Editing a minibinder against an Lrp/AsnC family regulator

The target is an Lrp/AsnC family transcriptional regulator from Bacillaceae.

Target sequence: MDQIDIDMIRLLQLDGRISISELSKKLALSRPSVSERLKRLQEKGIIEGFFALVPPAAVGKKLLVMIELSELRVSLEEFERMIANEPDVIECHRATGHVHYYIKAALNGTDELTRLIENFIPFGSTRTSILLGSPIDRRVILPS

Starting binder sequence: MSEEELEKKLFEKFAKAMKKIVKRLKKKGYKLENHVEIEFNSKYYVGTVKPAKDGDEVEVEFERKKQ

Predicted complex (target, then binder):
């Protein structure tokens, strides 16, 4: 990955709707060269896709929680299958410590929290923290 | 409302949520002690809410942090 590729992924992470024309200007490349590079970055999986970011509060999900699941009582596959079908969970990370999974959920209130925790009880022990703010919510990712 | 008062009210919502969890799950026959916990650690207060051993009660620890 050369410096032009690094500059391109930076620009795209800041504005995923930036035009080929604007990329061409900022990178000092022809439009065909920009298009070819972008295509290669997508084919290599360096750019996985383009998505809208929706703040949870903007859609009524005013309660953001981190749930630590430990003492897993089922297989990893069974738990991950359940998580895949839990729409209130917005992130789930498997970890190597005493906590097996760190689970981030966006909820409209304590009734949804109650239901969500209830769904986890057959799978393990939970500890829930309320996320009071997100000083860094998303930051660009660049190579060293 | 002061930031401190907001923290207290937020914790009270945790306690209510845990009470609902305990009531619904004990009705289904689950044994809940040591399996569910809500932790609160903020600017003014530290606390936890978890199921009590008996009935549908909760154990609440809630303390103001040192100045």
């Amino acid at each position: 990955m050369d410096q032009i590729d690094i500059d391109m992924i930076r620009l795209l992470q800041l504005d995923g709707r930036i035009s080929i024309s604007e990329l061409s200007k900022k990178l000092a490349l022809s439009r065909p060269s920009v298009s070819e590079r972008l295509k290669r970055l997508q084919e290599k999986g360096i750019i996985e896709g383009f998505f809208a970011l929706v703040p949870p509060a903007a859609v009524g999900k005013k309660l953001l929680v981190m749930i630590e699941l430990s003492e897993l009582r089922v297989s990893l596959e069974e738990f991950e299958r359940m998580i895949a079908n839990e729409p209130d969970v917005i992130e789930c990370h498997r970890a190597t410590g005493h906590v097996h999974y760190y689970i981030k959920a966006a909820l409209n209130g304590t009734d949804e929290l109650t239901r969500l925790i209830e769904n986890f009880i057959p799978f393990g022990s939970t500890r829930t923290s309320i996320l009071l703010g997100s000083p860094i919510d998303r930051r660009v990712i660049l190579p060293s | 409302m002061s930031e401190e008062e907001l923290e207290k009210k937020l914790f009270e919502k945790f306690a209510k949520a845990m009470k609902k969890i305990v009531k619904r799950l004990k009705k289904k026959g689950y044994k809940l002690e040591n399996h569910v916990e809500i932790e609160f650690n903020s600017k003014y207060y530290v606390g936890t809410v978890k199921p009590a051993k008996d009935g549908d009660e909760v154990e609440v620890e809630f303390e103001r942090k040192k100045q």

All structures and binding outcomes here come from prediction, and none has been measured.

1. The first trial changes binder Phe14 to Leu and His35 to Gln. Phe14, in the first helix, rests on target Ile130, while His35, in a loop, hydrogen bonds to target Arg73 and Ser125 and pairs backbones with Thr126. These edits greatly strengthen the predicted interaction and are kept. Both new residues retain those partners, and binder Ile21, Tyr30 and Ile38 gain contacts, although Ala17 loses one. The binder may seat better, but neither edit can be credited alone.

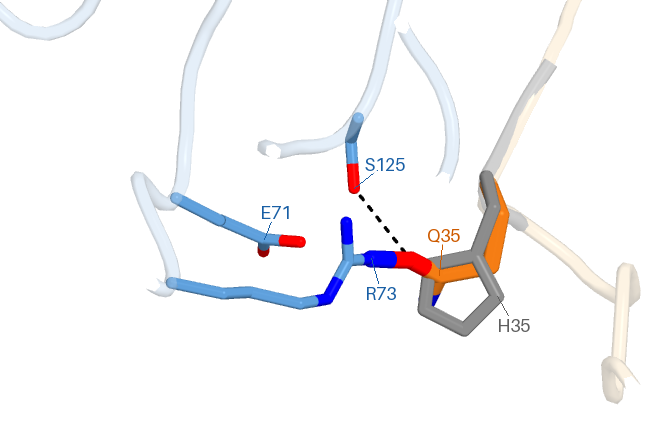
His35 to Gln, with the old side chain gray, the new one orange, and target Glu71, Arg73 and Ser125 blue. In every panel, a dashed line is a polar contact in that particular model; the description keeps to bonds found in a majority of the models.

2. The edits are Lys13 to Glu, Arg24 to Tyr, Tyr30 to Leu and Asn34 to Gly. In the helix, Lys13 grazes target Thr110 and Arg24 forms a salt bridge with target Glu118; in the loop, Tyr30 lies against target Pro122 and Asn34 brushes target Ser125. Predicted affinity falls sharply from that of the best design so far. No reliable binding arrangement emerges, so the cause cannot be traced.

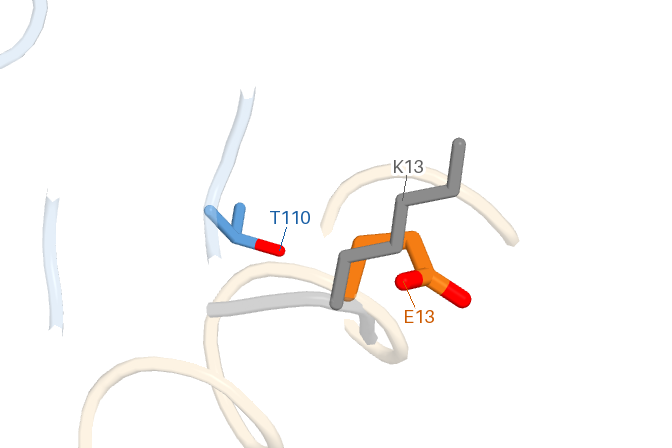
Lys13 to Glu near target Thr110, with the variant overlaid on the earlier pose.

3. This trial changes Lys20 to His and Glu37 to Trp. Helix residue Lys20 forms a salt bridge with target Asp111, and strand residue Glu37 pairs backbones with target Thr126 and Thr128. The variant should bind far less avidly than the best design so far. Its placement is uncertain, but mostly neutral histidine may replace lysine's charge poorly, and tryptophan may crowd the paired strands.

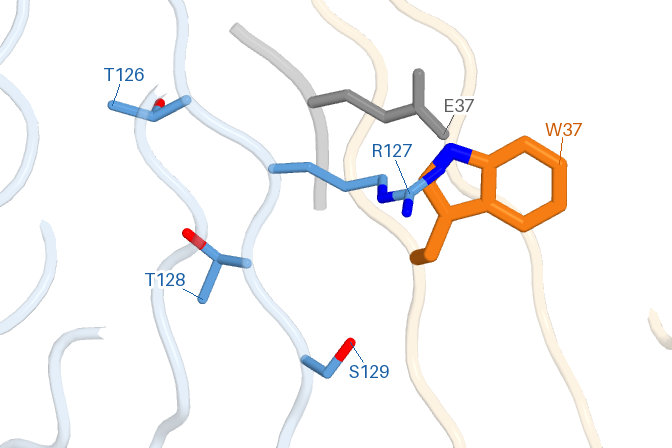
Glu37 to Trp, overlaid on the earlier pose beside target Thr126, Arg127, Thr128 and Ser129.

4. Two loop edits follow, Leu32 to Tyr and Gln35 to His. Leu32 skims target Ile121, and Gln35 hydrogen bonds to target Arg73, Ser125 and Thr126. With these edits, the binder is expected to bind less tightly. Tyr32 finds no steady partner, and His35 lacks the bond to target Arg73. Histidine makes that bond in the starting design, so the loss may depend on its neighbors.

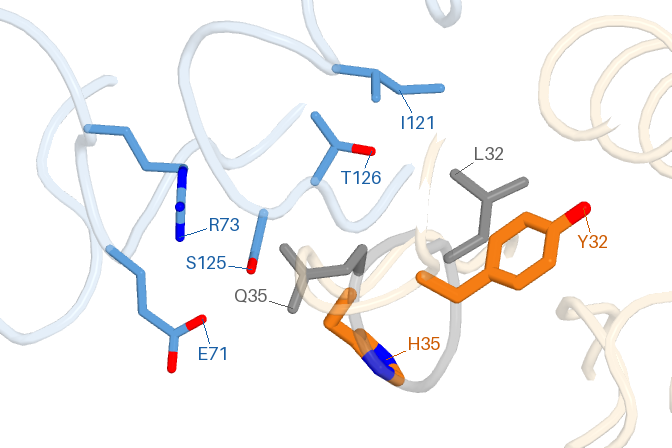
Gln35 to His and Leu32 to Tyr, with target Glu71, Arg73, Ile121, Ser125 and Thr126.

5. The edits are Lys20 to Ala, Gln35 to Leu, Glu39 to Val and Ser42 to Asn. Lys20 and strand residue Glu39 form salt bridges with target Asp111 and Arg127, respectively; Gln35 bonds to target Arg73 and Ser125, and loop residue Ser42 grazes target Leu132. The combination likely disfavors complex formation strongly. No dependable complex is modelled, plausibly because three polar partners of the target become nonpolar at once.

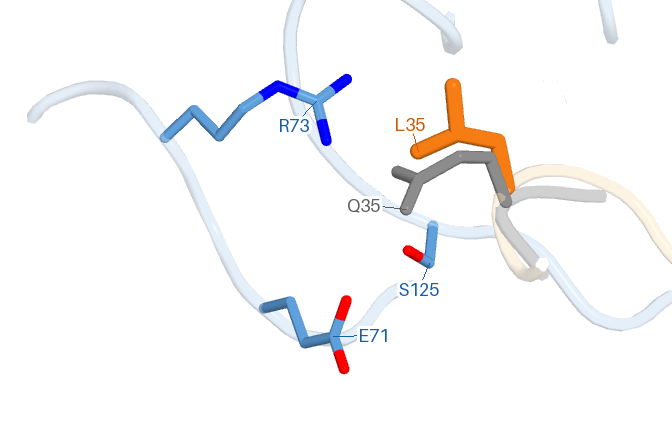
Gln35 to Leu beside target Glu71, Arg73 and Ser125.

6. This trial changes Ile21 to Phe, Arg24 to Lys, Leu25 to Val and Glu37 to Ala. The first three together cover Thr114, Ile117, Glu118 and Ile121 on the target's helical surface, while Glu37 pairs with its strand. The edits likely make a much looser binder than the best design so far. The variant cannot be placed with confidence; reshaping so much of the helix face may spoil the fit.

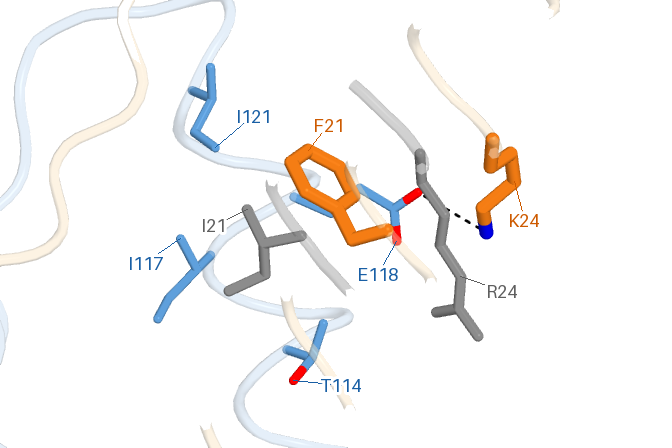
Ile21 to Phe and Arg24 to Lys, with target Thr114, Ile117, Glu118 and Ile121.

7. The edits are Lys13 to Ala, Ala15 to Val, Arg24 to Tyr and Val49 to Ile. Lys13 brushes target Thr110 and Arg24 bridges to target Glu118, while Ala15 and second-strand Val49 have no steady target contact. This set strengthens the predicted interaction and is carried forward. Ala13 settles against target Thr110, and Tyr24 spans target Glu118 and Ile121. A ring covering nonpolar surface may be worth more than an exposed salt bridge, although trial 2 shows that Tyr24 does not ensure a gain.

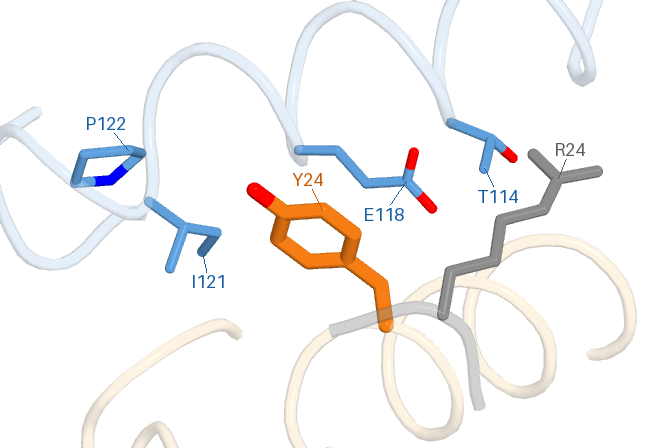
Arg24 to Tyr among target Thr114, Glu118, Ile121 and Pro122.

8. Next come Glu37 to Asn and Ser42 to Val. Glu37 pairs backbones with target Thr126 and Thr128, and Ser42 skims target Leu132. Computed affinity drops steeply relative to the best design so far. Those contacts persist, though binder Gln35 loses its bond to target Arg73. The contacts explain little, but asparagine's low strand propensity may contribute.

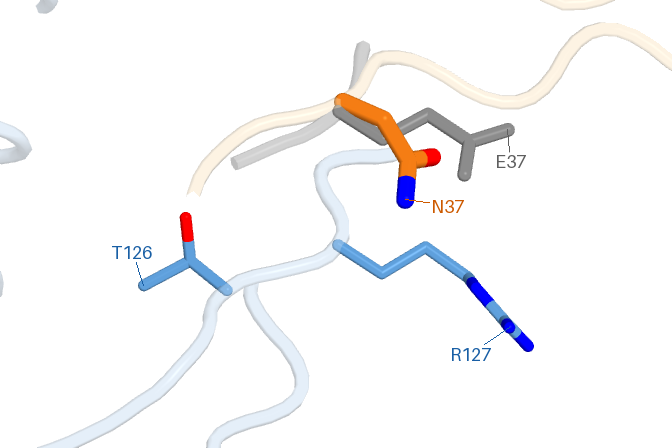
Glu37 to Asn beside target Thr126 and Arg127.

9. This trial changes Leu25 to Gly and Ser42 to Ala. Leu25 presses on target Ile121, and Ser42 lightly touches target Leu132. The variant should bind more avidly than the best design so far, and it takes that place. Ala42 remains peripheral and Gly25 has no steady contact, but binder Leu32 now rests on target Ile121, and Gln35 trades its bond with target Arg73 for one to the Ile121 backbone. Removing a side chain may let the loop settle closer.

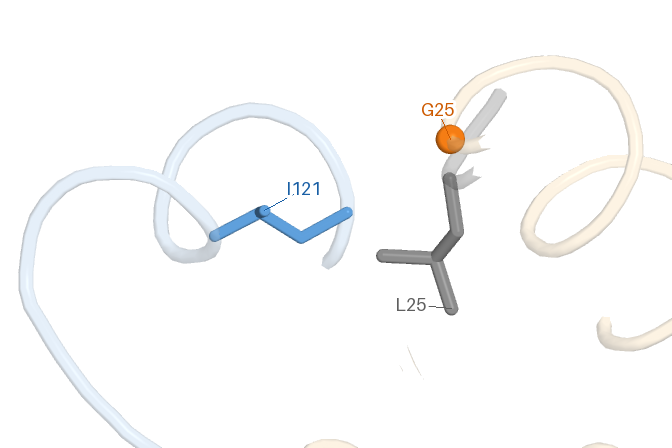
Leu25 to Gly beside target Ile121.

10. The edits are Leu10 to Met, Leu14 to Tyr, Tyr24 to Arg and Glu37 to Tyr. Helix residue Leu10 grazes target Leu63 and Ile130, Leu14 meets target Ile130, Tyr24 covers target Glu118 and Ile121, and Glu37 pairs with the target strand. With these edits, the binder is expected to bind far less tightly. Met10 reaches target Leu63, Tyr14 shifts to target Ile117 and Thr128, and Arg24 regains its salt bridge. These gains probably cannot offset the lost ring at 24 and the backbone bonds lost at 37.

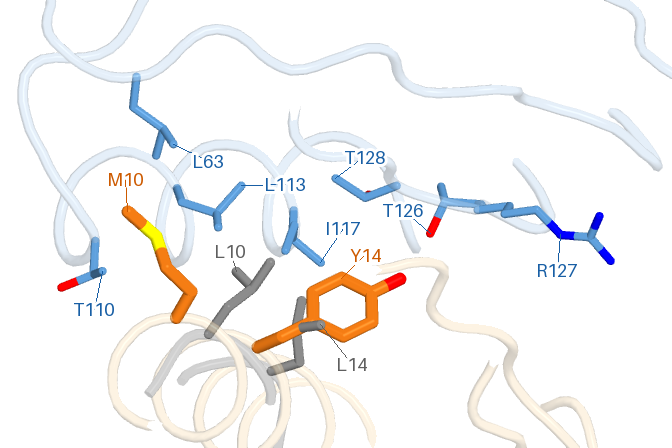
Leu14 to Tyr and Leu10 to Met near target Leu63, Ile117 and Thr128, with the old binder overlaid on the new pose.

11. This trial changes Leu10 to Ala and Leu14 to Gln. Leu10 lightly touches target Leu63 and Ile130, and Leu14 lies against the latter. The pair likely disfavors complex formation by a wide margin. Ala10 loses contact, while Gln14 still meets target Ile130. A methyl group and a polar amide probably cover this hydrophobic patch less well than two leucines.

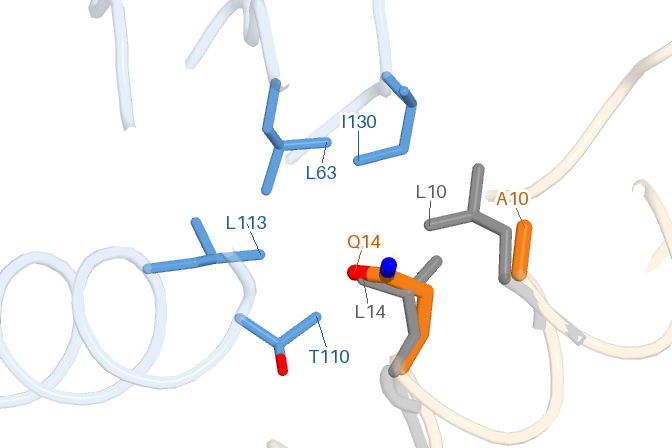
Leu14 to Gln and Leu10 to Ala, with target Leu63, Thr110, Leu113 and Ile130.

12. The edits are Leu10 to Pro and Glu39 to Asp. Leu10 borders the same patch, and Glu39 bridges to target Arg127 and pairs backbones with target Thr128. The result is likely a looser binder than the best design so far. Asp39 preserves both interactions, whereas Pro10 loses contact and binder Gln35 switches partners. Proline may disturb the helix, though its effect is not isolated.

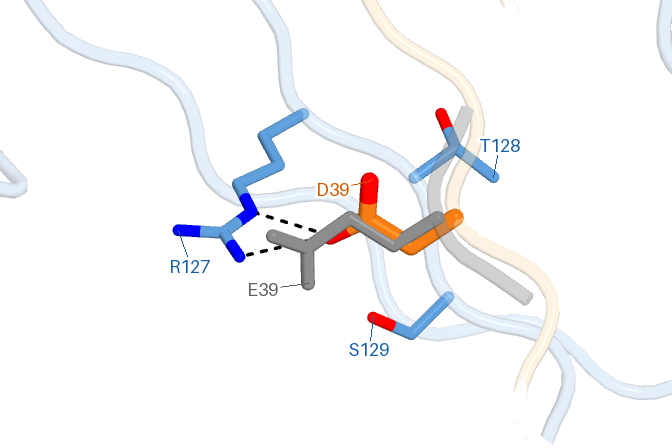
Glu39 to Asp beside target Arg127, Thr128 and Ser129.

13. Two helix edits follow, Ala17 to Asn and Tyr24 to Thr. Ala17 skims target Thr110 and Thr114, and Tyr24 spans target Glu118 and Ile121. Together the edits greatly weaken the modelled interaction. Asn17 hydrogen bonds to target Thr110 and Thr24 to target Glu118, but position 24 no longer reaches target Ile121, and binder Gln35 loses bonds to the target backbone. The new hydrogen bonds seem a poor exchange.

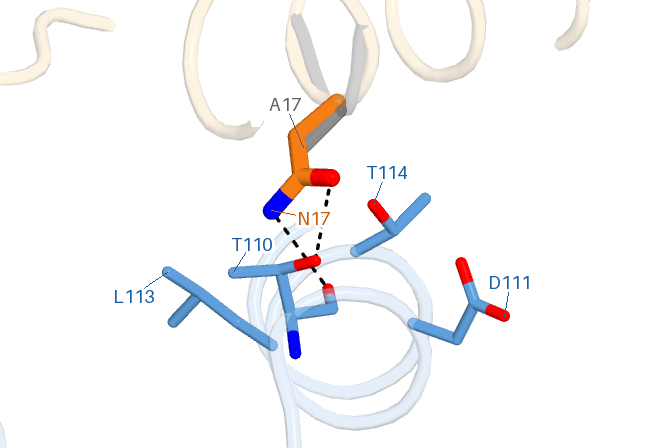
Ala17 to Asn among target Thr110, Asp111, Leu113 and Thr114.

14. This trial changes Tyr24 to Glu and Ile38 to Gln. Tyr24 covers target Glu118 and Ile121, and strand residue Ile38 rests on target Ile117. Predicted affinity decreases greatly against the best design so far. Glu24 meets only target Glu118, and Gln38 merely brushes target Leu113, Ile117 and Thr128. Like-charge repulsion and lost hydrophobic packing are both plausible causes.

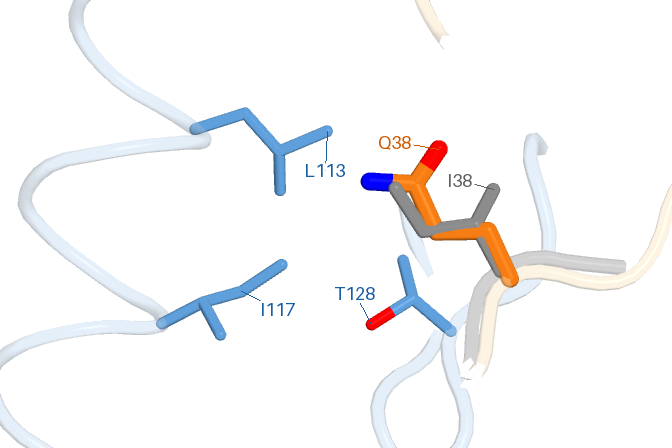
Ile38 to Gln near target Leu113, Ile117 and Thr128.

15. The edits are Tyr24 to Lys and Tyr30 to Ala. Both tyrosines lie against target Ile121, and Tyr24 also touches target Glu118. This binder should bind much less avidly than the best design so far. Lys24 forms a salt bridge with target Glu118, and Ala30 has no steady partner. Uncovering target Ile121 probably costs more than the charge pair returns.

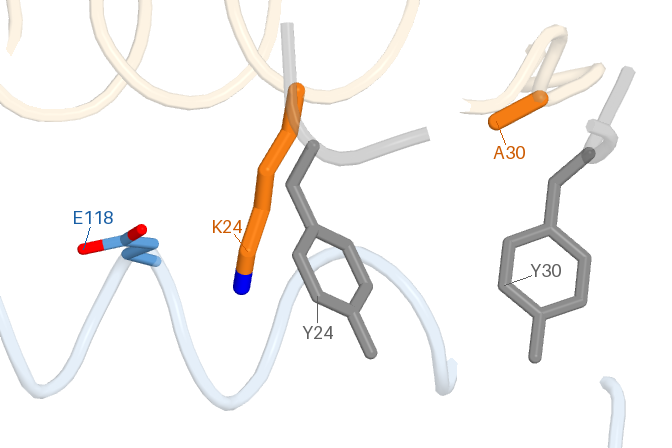
Tyr24 to Lys and Tyr30 to Ala with target Glu118, the old binder overlaid on the new pose.

16. Next come Tyr24 to Phe and Glu37 to Arg. Tyr24 spans target Glu118 and Ile121, while Glu37 pairs with the target strand and lies along its Arg127. With these edits, the binder is expected to bind about as tightly, and they are not kept. Both new residues preserve the contacts, suggesting that the ring matters more than the hydroxyl at 24, and backbone pairing more than charge at 37.

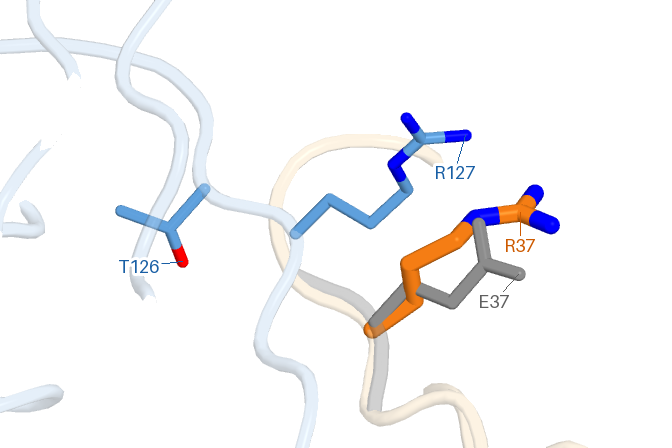
Glu37 to Arg beside target Thr126 and Arg127.

17. This trial changes Leu14 to Gln and Tyr24 to Gln. Leu14 touches target Ile130, and Tyr24 touches target Glu118 and Ile121. The edits likely disfavor complex formation strongly. Gln14 stays on target Ile130, but Gln24 reaches only target Glu118. As trial 11 also suggests, amides appear to be poor substitutes beside the target's isoleucine side chains.

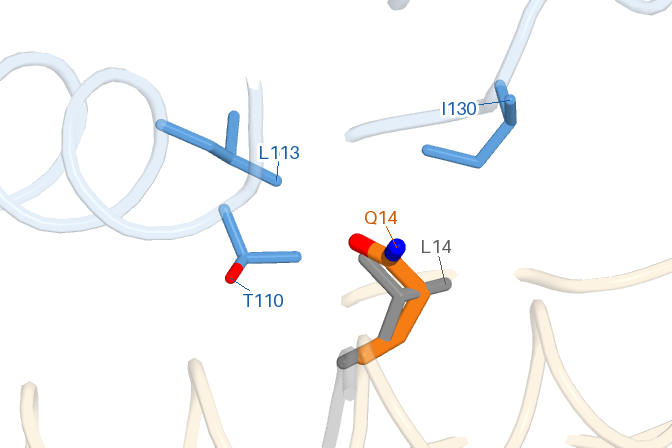
Leu14 to Gln near target Thr110, Leu113 and Ile130.

18. The edits are Ala17 to Tyr and Tyr30 to Leu. Ala17 grazes target Thr110 and Thr114, and Tyr30 rests on target Ile121. They likely yield a far looser binder than the best design so far. Tyr17 contacts target Thr110, Leu113, Thr114 and Ile117, yet binder Ile38 leaves target Ile117 and Leu30 scarcely reaches target Ile121. The new ring may act as a wedge, or the loss of Tyr30 may dominate.

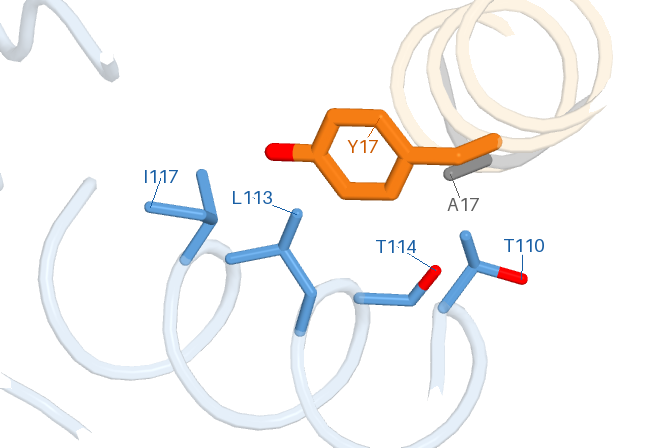
Ala17 to Tyr among target Thr110, Leu113, Thr114 and Ile117.

19. This trial changes Lys20 to Leu and Tyr24 to Asn. Lys20 bridges to target Asp111 and lies on target Thr114, while Tyr24 covers target Glu118 and Ile121. The pair greatly weakens the predicted interaction. Leu20 makes only glancing contacts, and Asn24 hydrogen bonds to target Glu118 but misses Ile121. The lost salt bridge, the lost ring and lost backbone partners of binder Gln35 may all contribute.

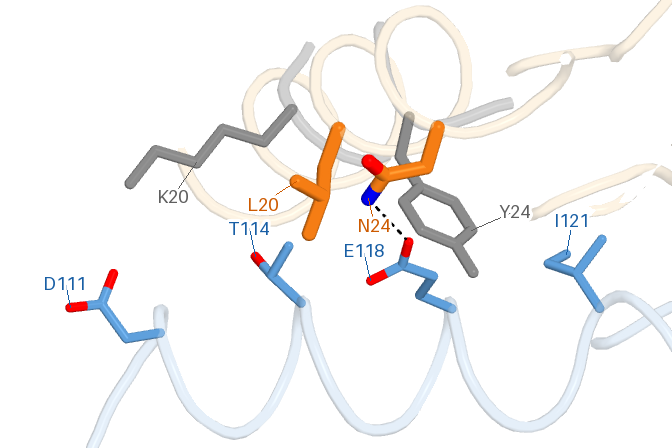
Lys20 to Leu and Tyr24 to Asn, with target Asp111, Thr114, Glu118 and Ile121.

The best design overall comes from trial 9 and is predicted to bind far more tightly than the start. It carries Lys13 to Ala, Phe14 to Leu, Ala15 to Val, Arg24 to Tyr, Leu25 to Gly, His35 to Gln, Ser42 to Ala and Val49 to Ile.

Final binder sequence: MSEEELEKKLFEALVKAMKKIVKYGKKKGYKLENQVEIEFNAKYYVGTIKPAKDGDEVEVEFERKKQ

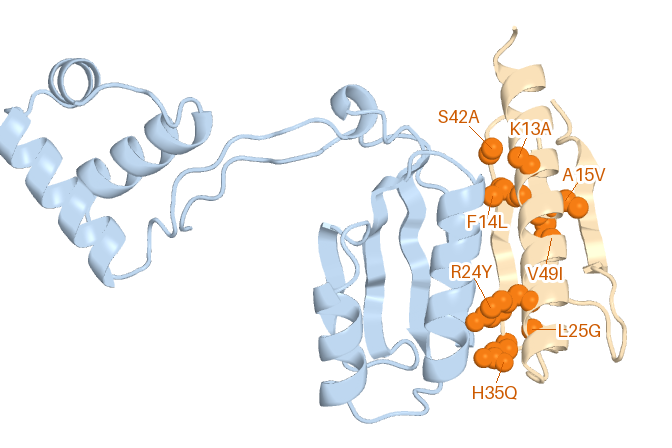
The final complex, with the target pale blue, the binder pale orange and the side chains that differ from the start as orange spheres.

The predictions favor a binder that pairs with the target strand at Thr126 and Thr128 while covering target Ile117, Ile121 and Ile130. Because every trial combines edits, the preferences at single positions are inferences. On the binder helix, they point to leucine at 10 and 14, small residues at 13, 17 and 25, lysine at 20 for target Asp111, isoleucine at 21 and an aromatic ring at 24. In the binder loop, Tyr30 and Leu32 help cover target Ile121, and Gln35 supplies hydrogen bonds. The binder strand fares best with long, flexible glutamate or arginine at 37, hydrophobic isoleucine at 38 and glutamate at 39 facing target Arg127.

The predictions disfavor polar replacements at 14 and 38, nonaromatic residues at 24, larger residues at 17, proline in the helix, and rings or short side chains at 37. Across these trials, they do not reward giving up hydrophobic coverage for an extra hydrogen bond or salt bridge.